The binder, a nanobody, covers a mostly helical face of an HTH HARE-type domain-containing protein from Anaerolineae. Leucines form a nonpolar patch on this face, bordered by acidic side chains, a glutamine and the chain's C-terminal tail.

Target sequence: MKILEPDYNSPPITDQALKILDVLQDKPGEWMKRKEIALALGKRRLTPYDIELLQRLCDEKLAEIGKRPNPTPIGFEYAYRAMSED

Starting nanobody: QVQLVETGGGLVQTGGSLRLSCKASGRTFYFSTMGWFRQAPGKERDFVAKITASDGRRTYADSVKGRFTISRDNASNMVYLLMNNLKPEDTAVYYCAASIHVRLESPSPEKFKYWGQGTQVTVSS

Co-folded model of the target and the binder:
């Protein structure tokens, strides 16, 4: 699968996507919650655009998403990690 | 899927210059640390140079430092190796390689997952 090029129907890969992936790859094998990713990026929270980029990285198999149990009424929260070399 | 194709190899006299090119396709180019390696007959594959995706930081083997320059052009999906002041000991098959990491500190070839087929560089005396 080719890296997506800029067009009106497919947003371009950006420097922000590189920063997000770099954050995940800095802790190989570790699951990071959205808040932890935001803090590593120097933010209080991830923007909707950051969440979209995380999904794009998962779709391209550069990262993966998982669910982690937590004590909220929903019972879980999302976490991400860089795809392993395997 | 990543494909890497090297071009620009050939025969050159000692002291000469050559520029190798690597055309990358697929999703890993923009996100990849890219590297050049070389292998002389009967020897193991040796690190030559690498360039990170994150900040474009370049690293060189001591034997080529000051003579070789790695660069990348993300718009054209190209990686280059400019080789100046070539010596007979630079004779080898040169390989372009890609890692899945945006920033890779290790020069070890097992950290690079994708490889081109190689291009021959021969430096005559």
């Amino acid at each position: 699968m080719k890296i997506l090029e800029p067009d009106y129907n497919s947003p371009p890969i950006t420097d922000q996507a590189l920063k997000i992936l770099d954050v995940l790859q800095d802790k190989p094998g570790e699951w990071m919650k959205r808040k932890e990713i935001a803090l590593a990026l120097g933010k209080r929270r991830l923007t909707p655009y950051d969440i979209e980029l995380l999904q794009r990285l998962c779709d391209e198999k550069l990262a993966e998403i998982g669910k982690r149990p937590n004590p909220t009424p929903i019972g879980f929260e999302y976490a991400y990690r860089a795809m392993s070399e395997d | 899927q990543v494909q890497l194709v090297e071009t620009g190899g050939g025969l050159v006299q000692t002291g000469g210059s050559l520029r190798l090119s690597c055309k990358a396709s697929g999703r890993t180019f923009y996100f990849s640390t890219m590297g050049w390696f070389r292998q002389a007959p009967g020897k193991e594959r040796d690190f030559v140079a690498k360039i990170t995706a994150s900040d474009g930081r370049r690293t060189y083997a001591d034997s080529v430092k000051g003579r070789f320059t790695i660069s990348r052009d993300n718009a054209s999906n190209m990686v280059y190796l400019l080789m100046n002041n070539l010596k007979p000991e630079d004779t080898a098959v040169y390989y372009c390689a890609a890692s899945i990491h945006v920033r890779l500190e290790s020069p070890s070839p097992e950290k690079f997952k994708y490889w081109g087929q190689g291009t021959q560089v021969t430096v005559s005396s």

All structures and binding effects here come from computation, not measurement. Numbering is sequential along each chain, with no antibody scheme. Every substitution is in the binder, and each mutant is compared with its parent, the best design so far.

## R103L

Does R103L gain or lose affinity relative to the parent? It is predicted to lose a great deal. R103, in CDR3, forms salt bridges with target D22 and D26. Leucine cannot pair with these acids, which probably explains why the mutant finds no reliable binding position.

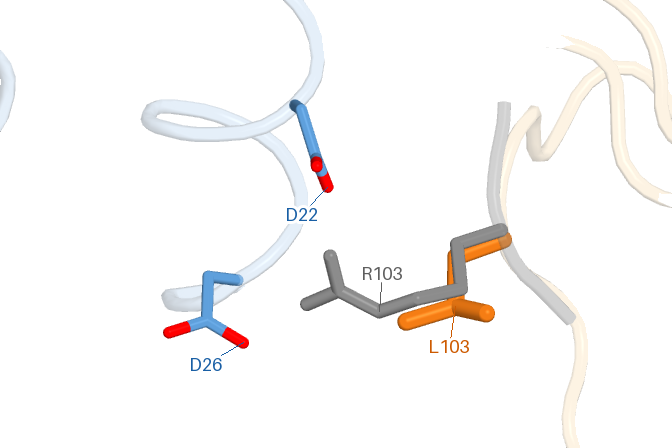
R103L near target D22 and D26, with the old side chain gray, the new one orange and target residues blue. Each close-up shows one of several predicted models, with close polar atoms joined by dashes; the text counts only contacts that most of the models share.

## M34L and E105K

Is the mutant with M34L and E105K better, worse or tied? Worse, by prediction, and its placement is uncertain. Neither M34 in CDR1 nor E105 in CDR3 holds a steady contact with the target, so the contacts do not explain the loss.

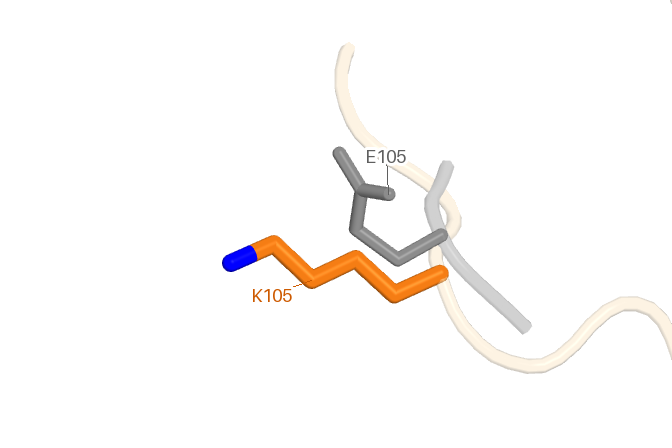
E105K, with no target residue close enough to draw.

## F29G

What should F29G do to binding strength? Probably weaken it sharply, with no dependable pose remaining. F29 in CDR1 only grazes target I3, so its role may be structural: replacing a bulky ring with flexible glycine could loosen the loop.

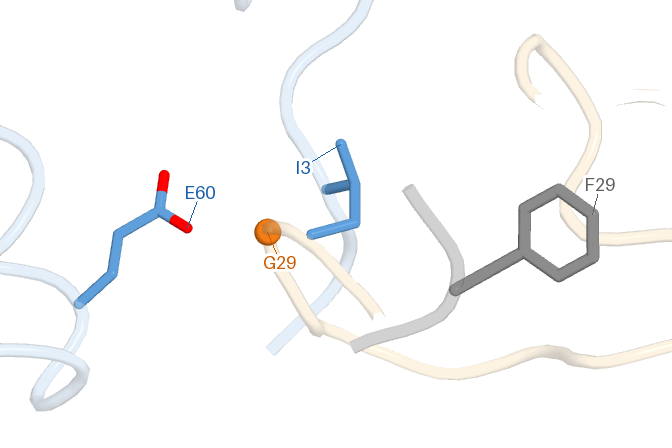
F29G with target I3 and E60.

## Y30H and K113Y

Do Y30H and K113Y together improve binding? No, predicted binding is much worse and the pose is uncertain. Y30 in CDR1 lies against target I13, T14 and L18 and hydrogen-bonds to D15, while K113 in CDR3 brushes target E85. Less nonpolar surface at 30 or the lost charge at 113 could be responsible.

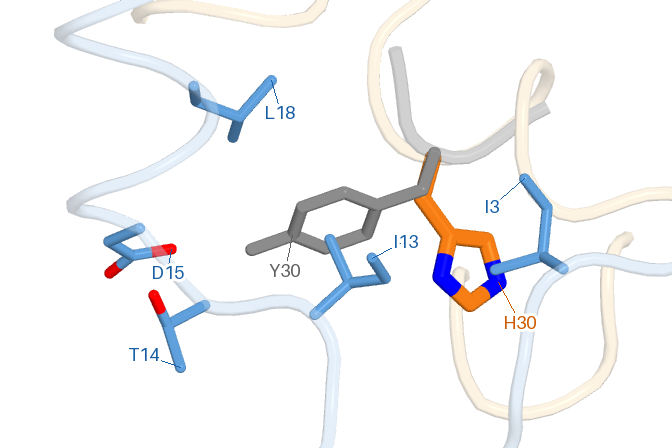
Y30H with target I3, I13, T14, D15 and L18.

## F31S

How does F31S fare against the parent? It fares worse in the model and has no settled position. F31 in CDR1 nestles among target I13, A17, L18, L21, L57 and L62. Small, polar serine presumably leaves this hydrophobic pocket unfilled.

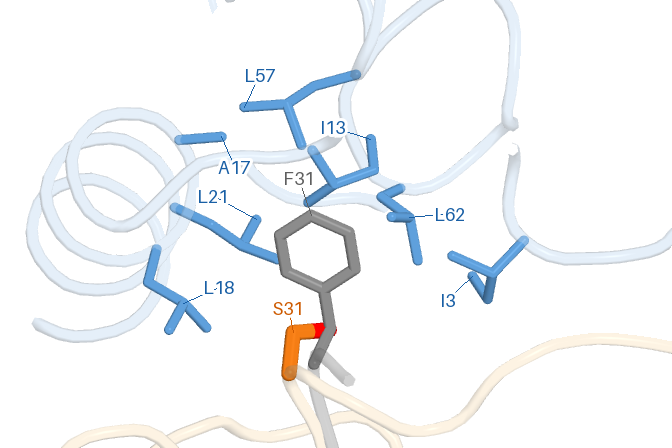
F31S with target I3, I13, A17, L18, L21, L57 and L62.

## S54I

Would S54I be worth keeping? Yes, predicted binding improves, and this mutant becomes the parent. S54 in CDR2 hardly reaches target D22, whereas isoleucine rests against both L18 and D22, plausibly covering more of the nonpolar patch. The pose shifts, and the gain comes although binder Y30 loses its hydrogen bond to target D15 and binder R103 its salt bridge to target D26.

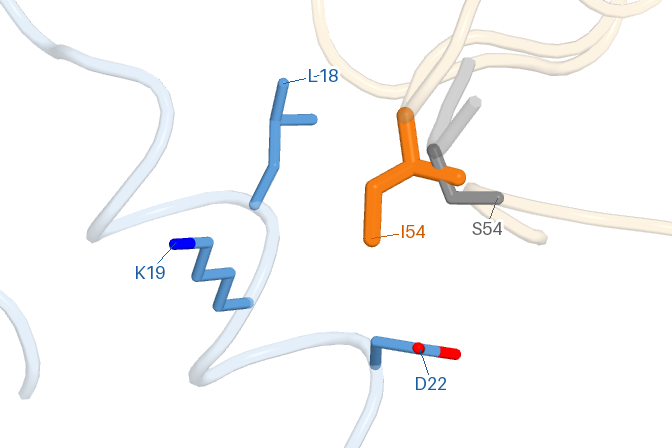
S54I with target L18, K19 and D22.

## I100Y and H101F

Does affinity rise or fall with I100Y and H101F? It is predicted to fall steeply, leaving no trustworthy pose. In CDR3, I100 leans on target E85 and hydrogen-bonds through its backbone to target Q25, which H101 now just skims. Two aromatic rings may suit this polar edge poorly, though their effects cannot be separated.

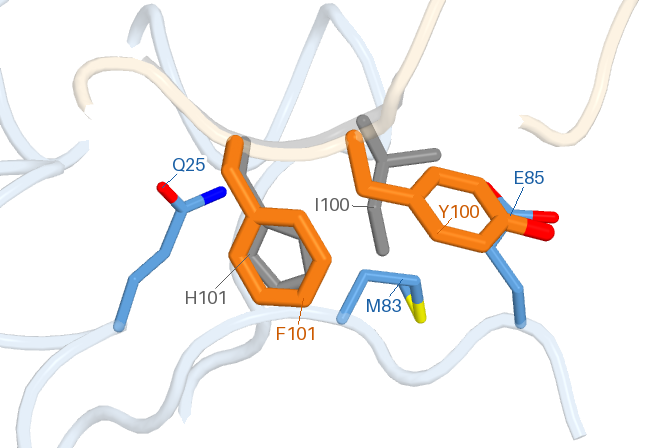
I100Y and H101F with target Q25, M83 and E85.

## I54Y and Y114I

Better, worse or a tie for I54Y with Y114I? Far worse, as modelled, with the placement in doubt. Tyrosine may be too large for the spot I54 occupies against target L18 and D22. Y114 in CDR3 has no steady target contact, but its replacement could disturb the loop.

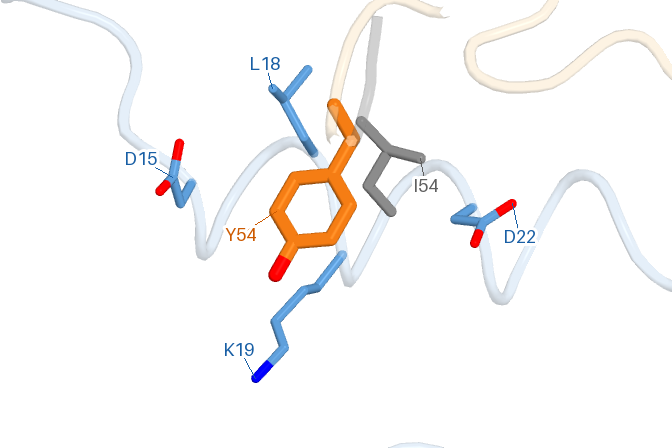
I54Y with target D15, L18, K19 and D22.

## I100K

What, if anything, should I100K do to binding? Probably nothing much, so the parent stays. Lysine gives up isoleucine's contact with target E85 but keeps the backbone hydrogen bond to target Q25. That bond needs no particular side chain, which may explain the tolerance.

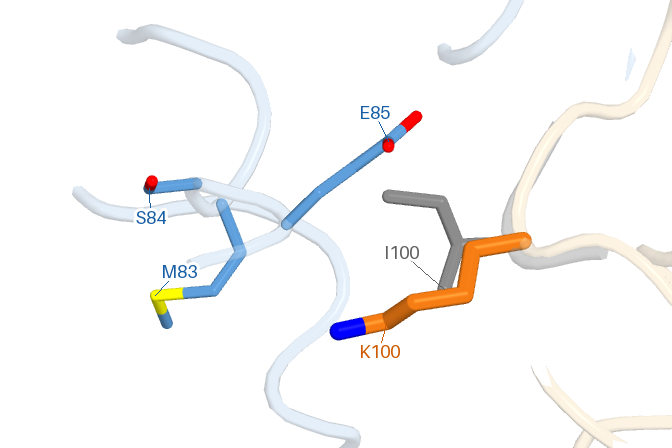
I100K with target M83, S84 and E85.

## R27N and I54E

Does pairing R27N with I54E help binding? No, the computed result is far worse, and no clear pose emerges. R27 in CDR1 forms salt bridges with target D7 and E60, which neutral asparagine cannot do. Glutamate at 54 would put a negative charge beside target L18 and D22. Either change could account for the loss.

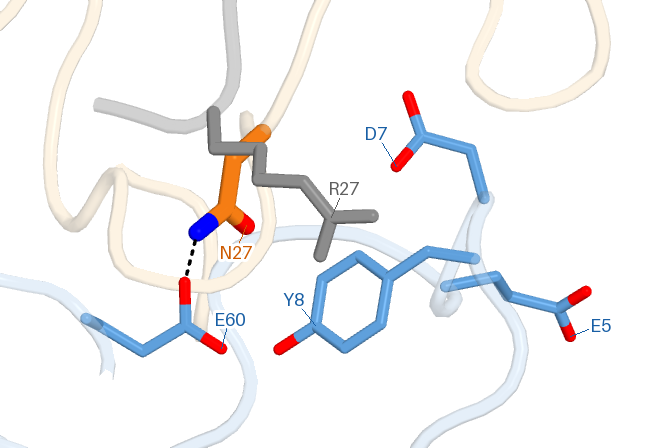
R27N with target E5, D7, Y8 and E60.

## R27K, V102L and Y114G

How does a mutant carrying R27K, V102L and Y114G compare? It is predicted to fare worse. K27 still touches target E60 but trades the salt bridges for a hydrogen bond to target S10. In CDR3, L102 keeps valine's contacts with target L18, L21, D22 and Q25, and position 114 still has no steady partner. Binder Y30 regains its bond to target D15. The lost salt bridges are a plausible cause, but no substitution is isolated.

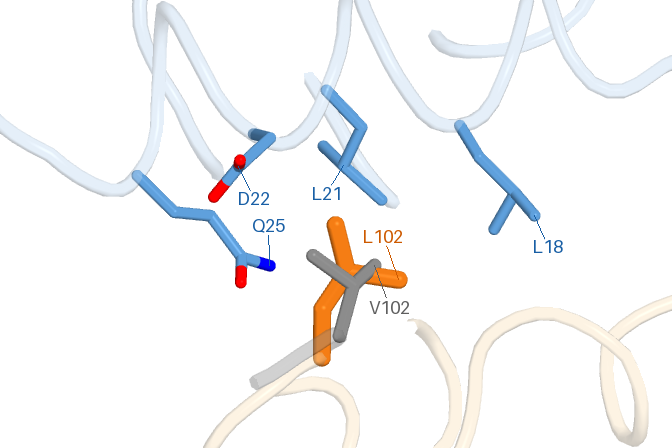
V102L with target L18, L21, D22 and Q25.

## F31W, A53L and Y114D

Are F31W, A53L and Y114D worth adopting together? No, modelled binding declines severely and the pose becomes unreliable. Tryptophan may overfill the pocket that holds F31, and leucine may crowd target L18, which A53 in CDR2 only brushes. Y114D adds a charge at a position without steady target contact. The blame cannot be divided.

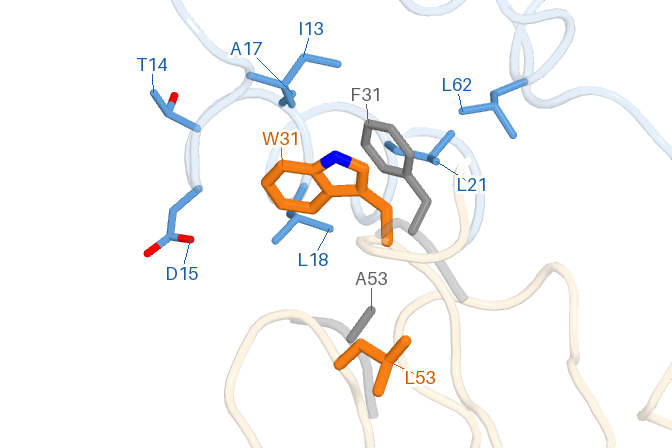
F31W and A53L with target I13, T14, D15, A17, L18, L21 and L62.

## F31L

Is affinity gained or lost with F31L? Much is lost, according to the prediction, along with any settled pose. Leucine is hydrophobic but smaller than phenylalanine and branched. The pocket around target L18, L21, L57 and L62 therefore seems to need the ring's size and flat shape as well as its nonpolar character.

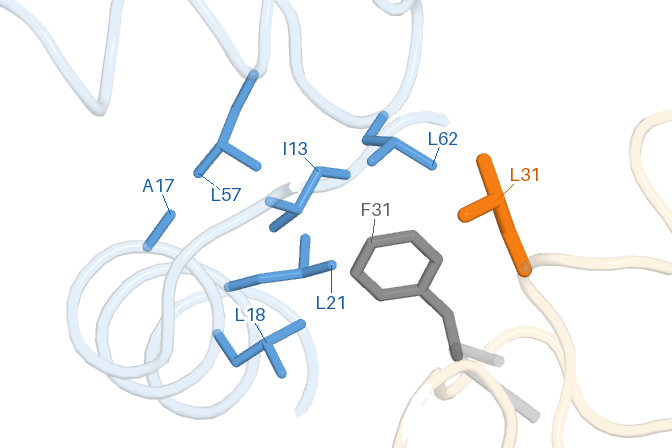
F31L with target I13, A17, L18, L21, L57 and L62.

## F31M and V102I

Is F31M with V102I better, worse or level? Much worse in the model, with no convincing placement. Flexible methionine removes the ring from the pocket, while isoleucine adds bulk where V102 meets target L18, L21 and D22. The other results at 31 make F31M suspect, but V102I may contribute.

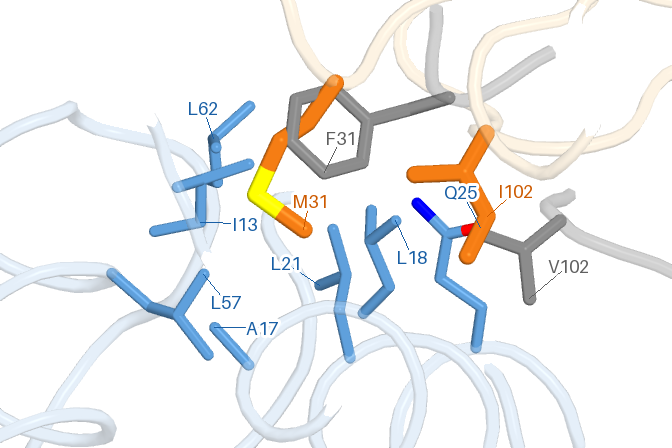
F31M and V102I with target I13, A17, L18, L21, Q25, L57 and L62.

## H101D

What effect should H101D have on binding? Probably a large weakening, and the pose is no longer dependable. H101 makes only glancing contact with target Q25, so lost contact explains little. More likely, aspartate is repelled by acids on this side of the target, such as E85.

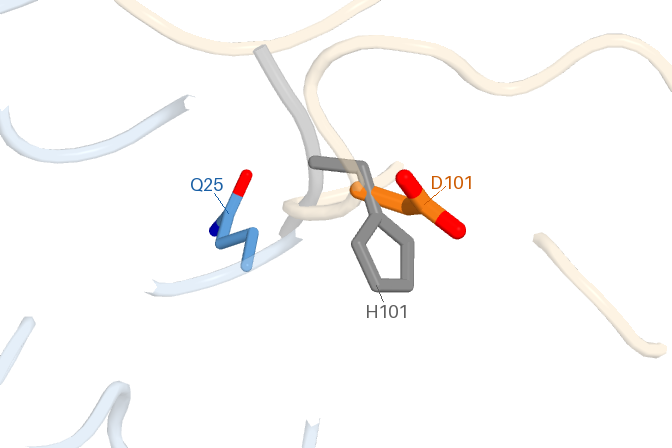
H101D with target Q25.

## I100K, H101R and P107D

Do I100K, H101R and P107D improve binding? Yes, by prediction, and all three pass into the new parent. K100 retains the backbone bond to target Q25 and the contact with E85. R101 goes well beyond histidine's light touch, lying along target Q25 and E85, hydrogen-bonding to the Q25 backbone and forming a salt bridge with E85. Position 107, also in CDR3, has no steady contact before or after. Since I100K alone is neutral, H101R is the likeliest contributor, though it is never tested alone.

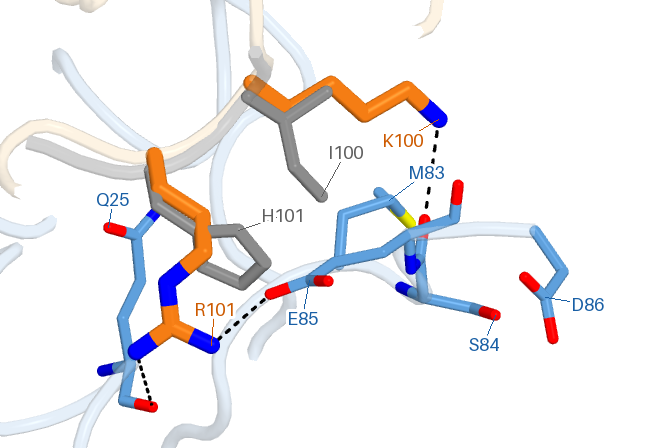
I100K and H101R with target Q25, M83, S84, E85 and D86.

## Y30I and S32M

How do Y30I and S32M fare together? They fare better in the model, and both are carried forward. Y30 rests on target L18, whereas I30 rests on target T14. Neither serine nor methionine at 32, in CDR1, engages the target steadily. The loop may sit more comfortably, but the contacts do not show why or which substitution helps.

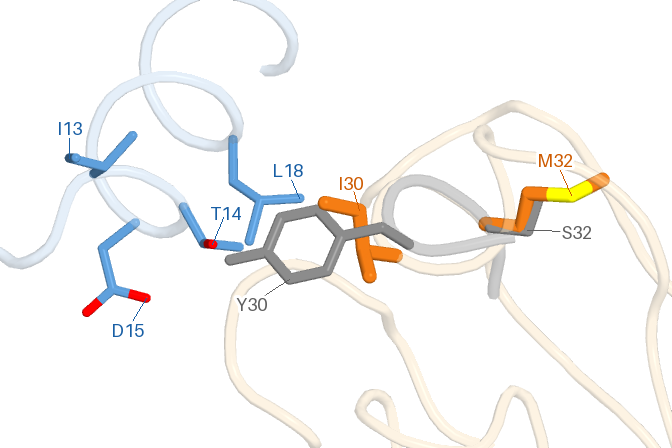
Y30I and S32M with target I13, T14, D15 and L18.

## S99D and K100S

Would S99D with K100S be worth keeping? No, predicted binding drops heavily and the placement is uncertain. In the parent, S99 in CDR3 hydrogen-bonds to target E85, while K100 lies against target L62 and E85 and makes backbone hydrogen bonds to Q25 and E85. Aspartate probably repels E85, and serine lacks lysine's reach and charge, so both may hurt.

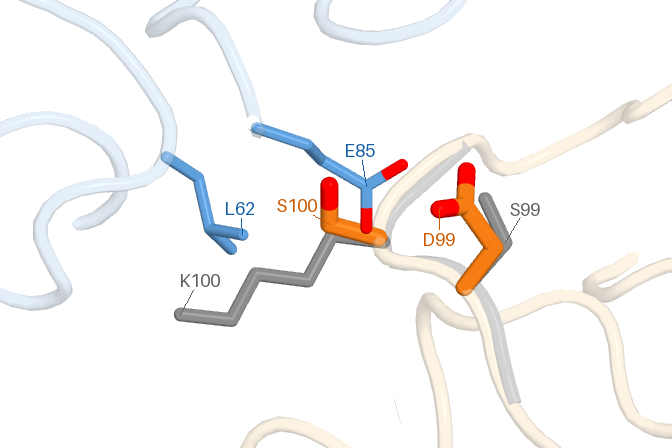
K100S and S99D with target L62 and E85.

## What the target wants

The best design carries Y30I, S32M, S54I, I100K, H101R and P107D. It is predicted to bind far better than the start, with a confidently modelled interface.

Final nanobody: QVQLVETGGGLVQTGGSLRLSCKASGRTFIFMTMGWFRQAPGKERDFVAKITAIDGRRTYADSVKGRFTISRDNASNMVYLLMNNLKPEDTAVYYCAASKRVRLESDSPEKFKYWGQGTQVTVSS

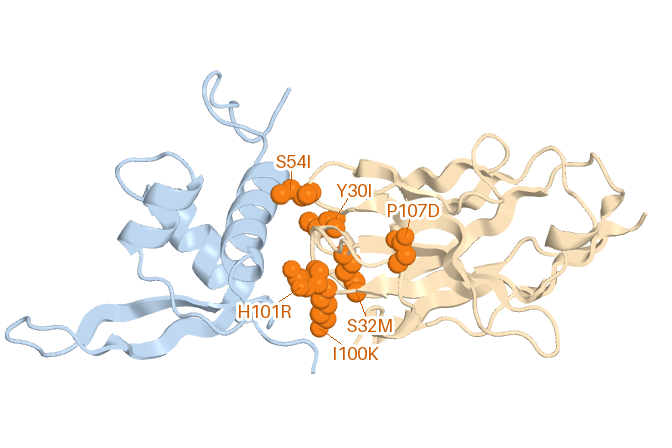
The final complex, with the target pale blue, the binder pale orange and side chains that differ from the start as orange spheres.

The predictions favor a closely fitted nonpolar center. Binder F31 sits among target A17, L18, L21, L57 and L62, and every replacement tried, alone or in combination, does worse. Binder I54 and V102 cover target L18 and its neighbors, while binder I30 meets target T14 and binder T28 meets target L62.

Around this center, the predictions favor positive charges and hydrogen-bond donors. Binder R103 pairs with target D22, and binder R27 with target E60. Binder S99, K100 and K113 engage target E85, while the backbones of binder K100 and V102 bond to target Q25. In the final model, binder R101 also holds target Q25, though it no longer has its salt bridge to E85.

The predictions argue against aspartate at binder position 101 and against removing R103 or F29, even though F29 scarcely meets the target. Evidence from combined substitutions also cautions, less firmly, against acids at 54 and 99, aromatic rings at 54, 100 and 101, and replacing R27.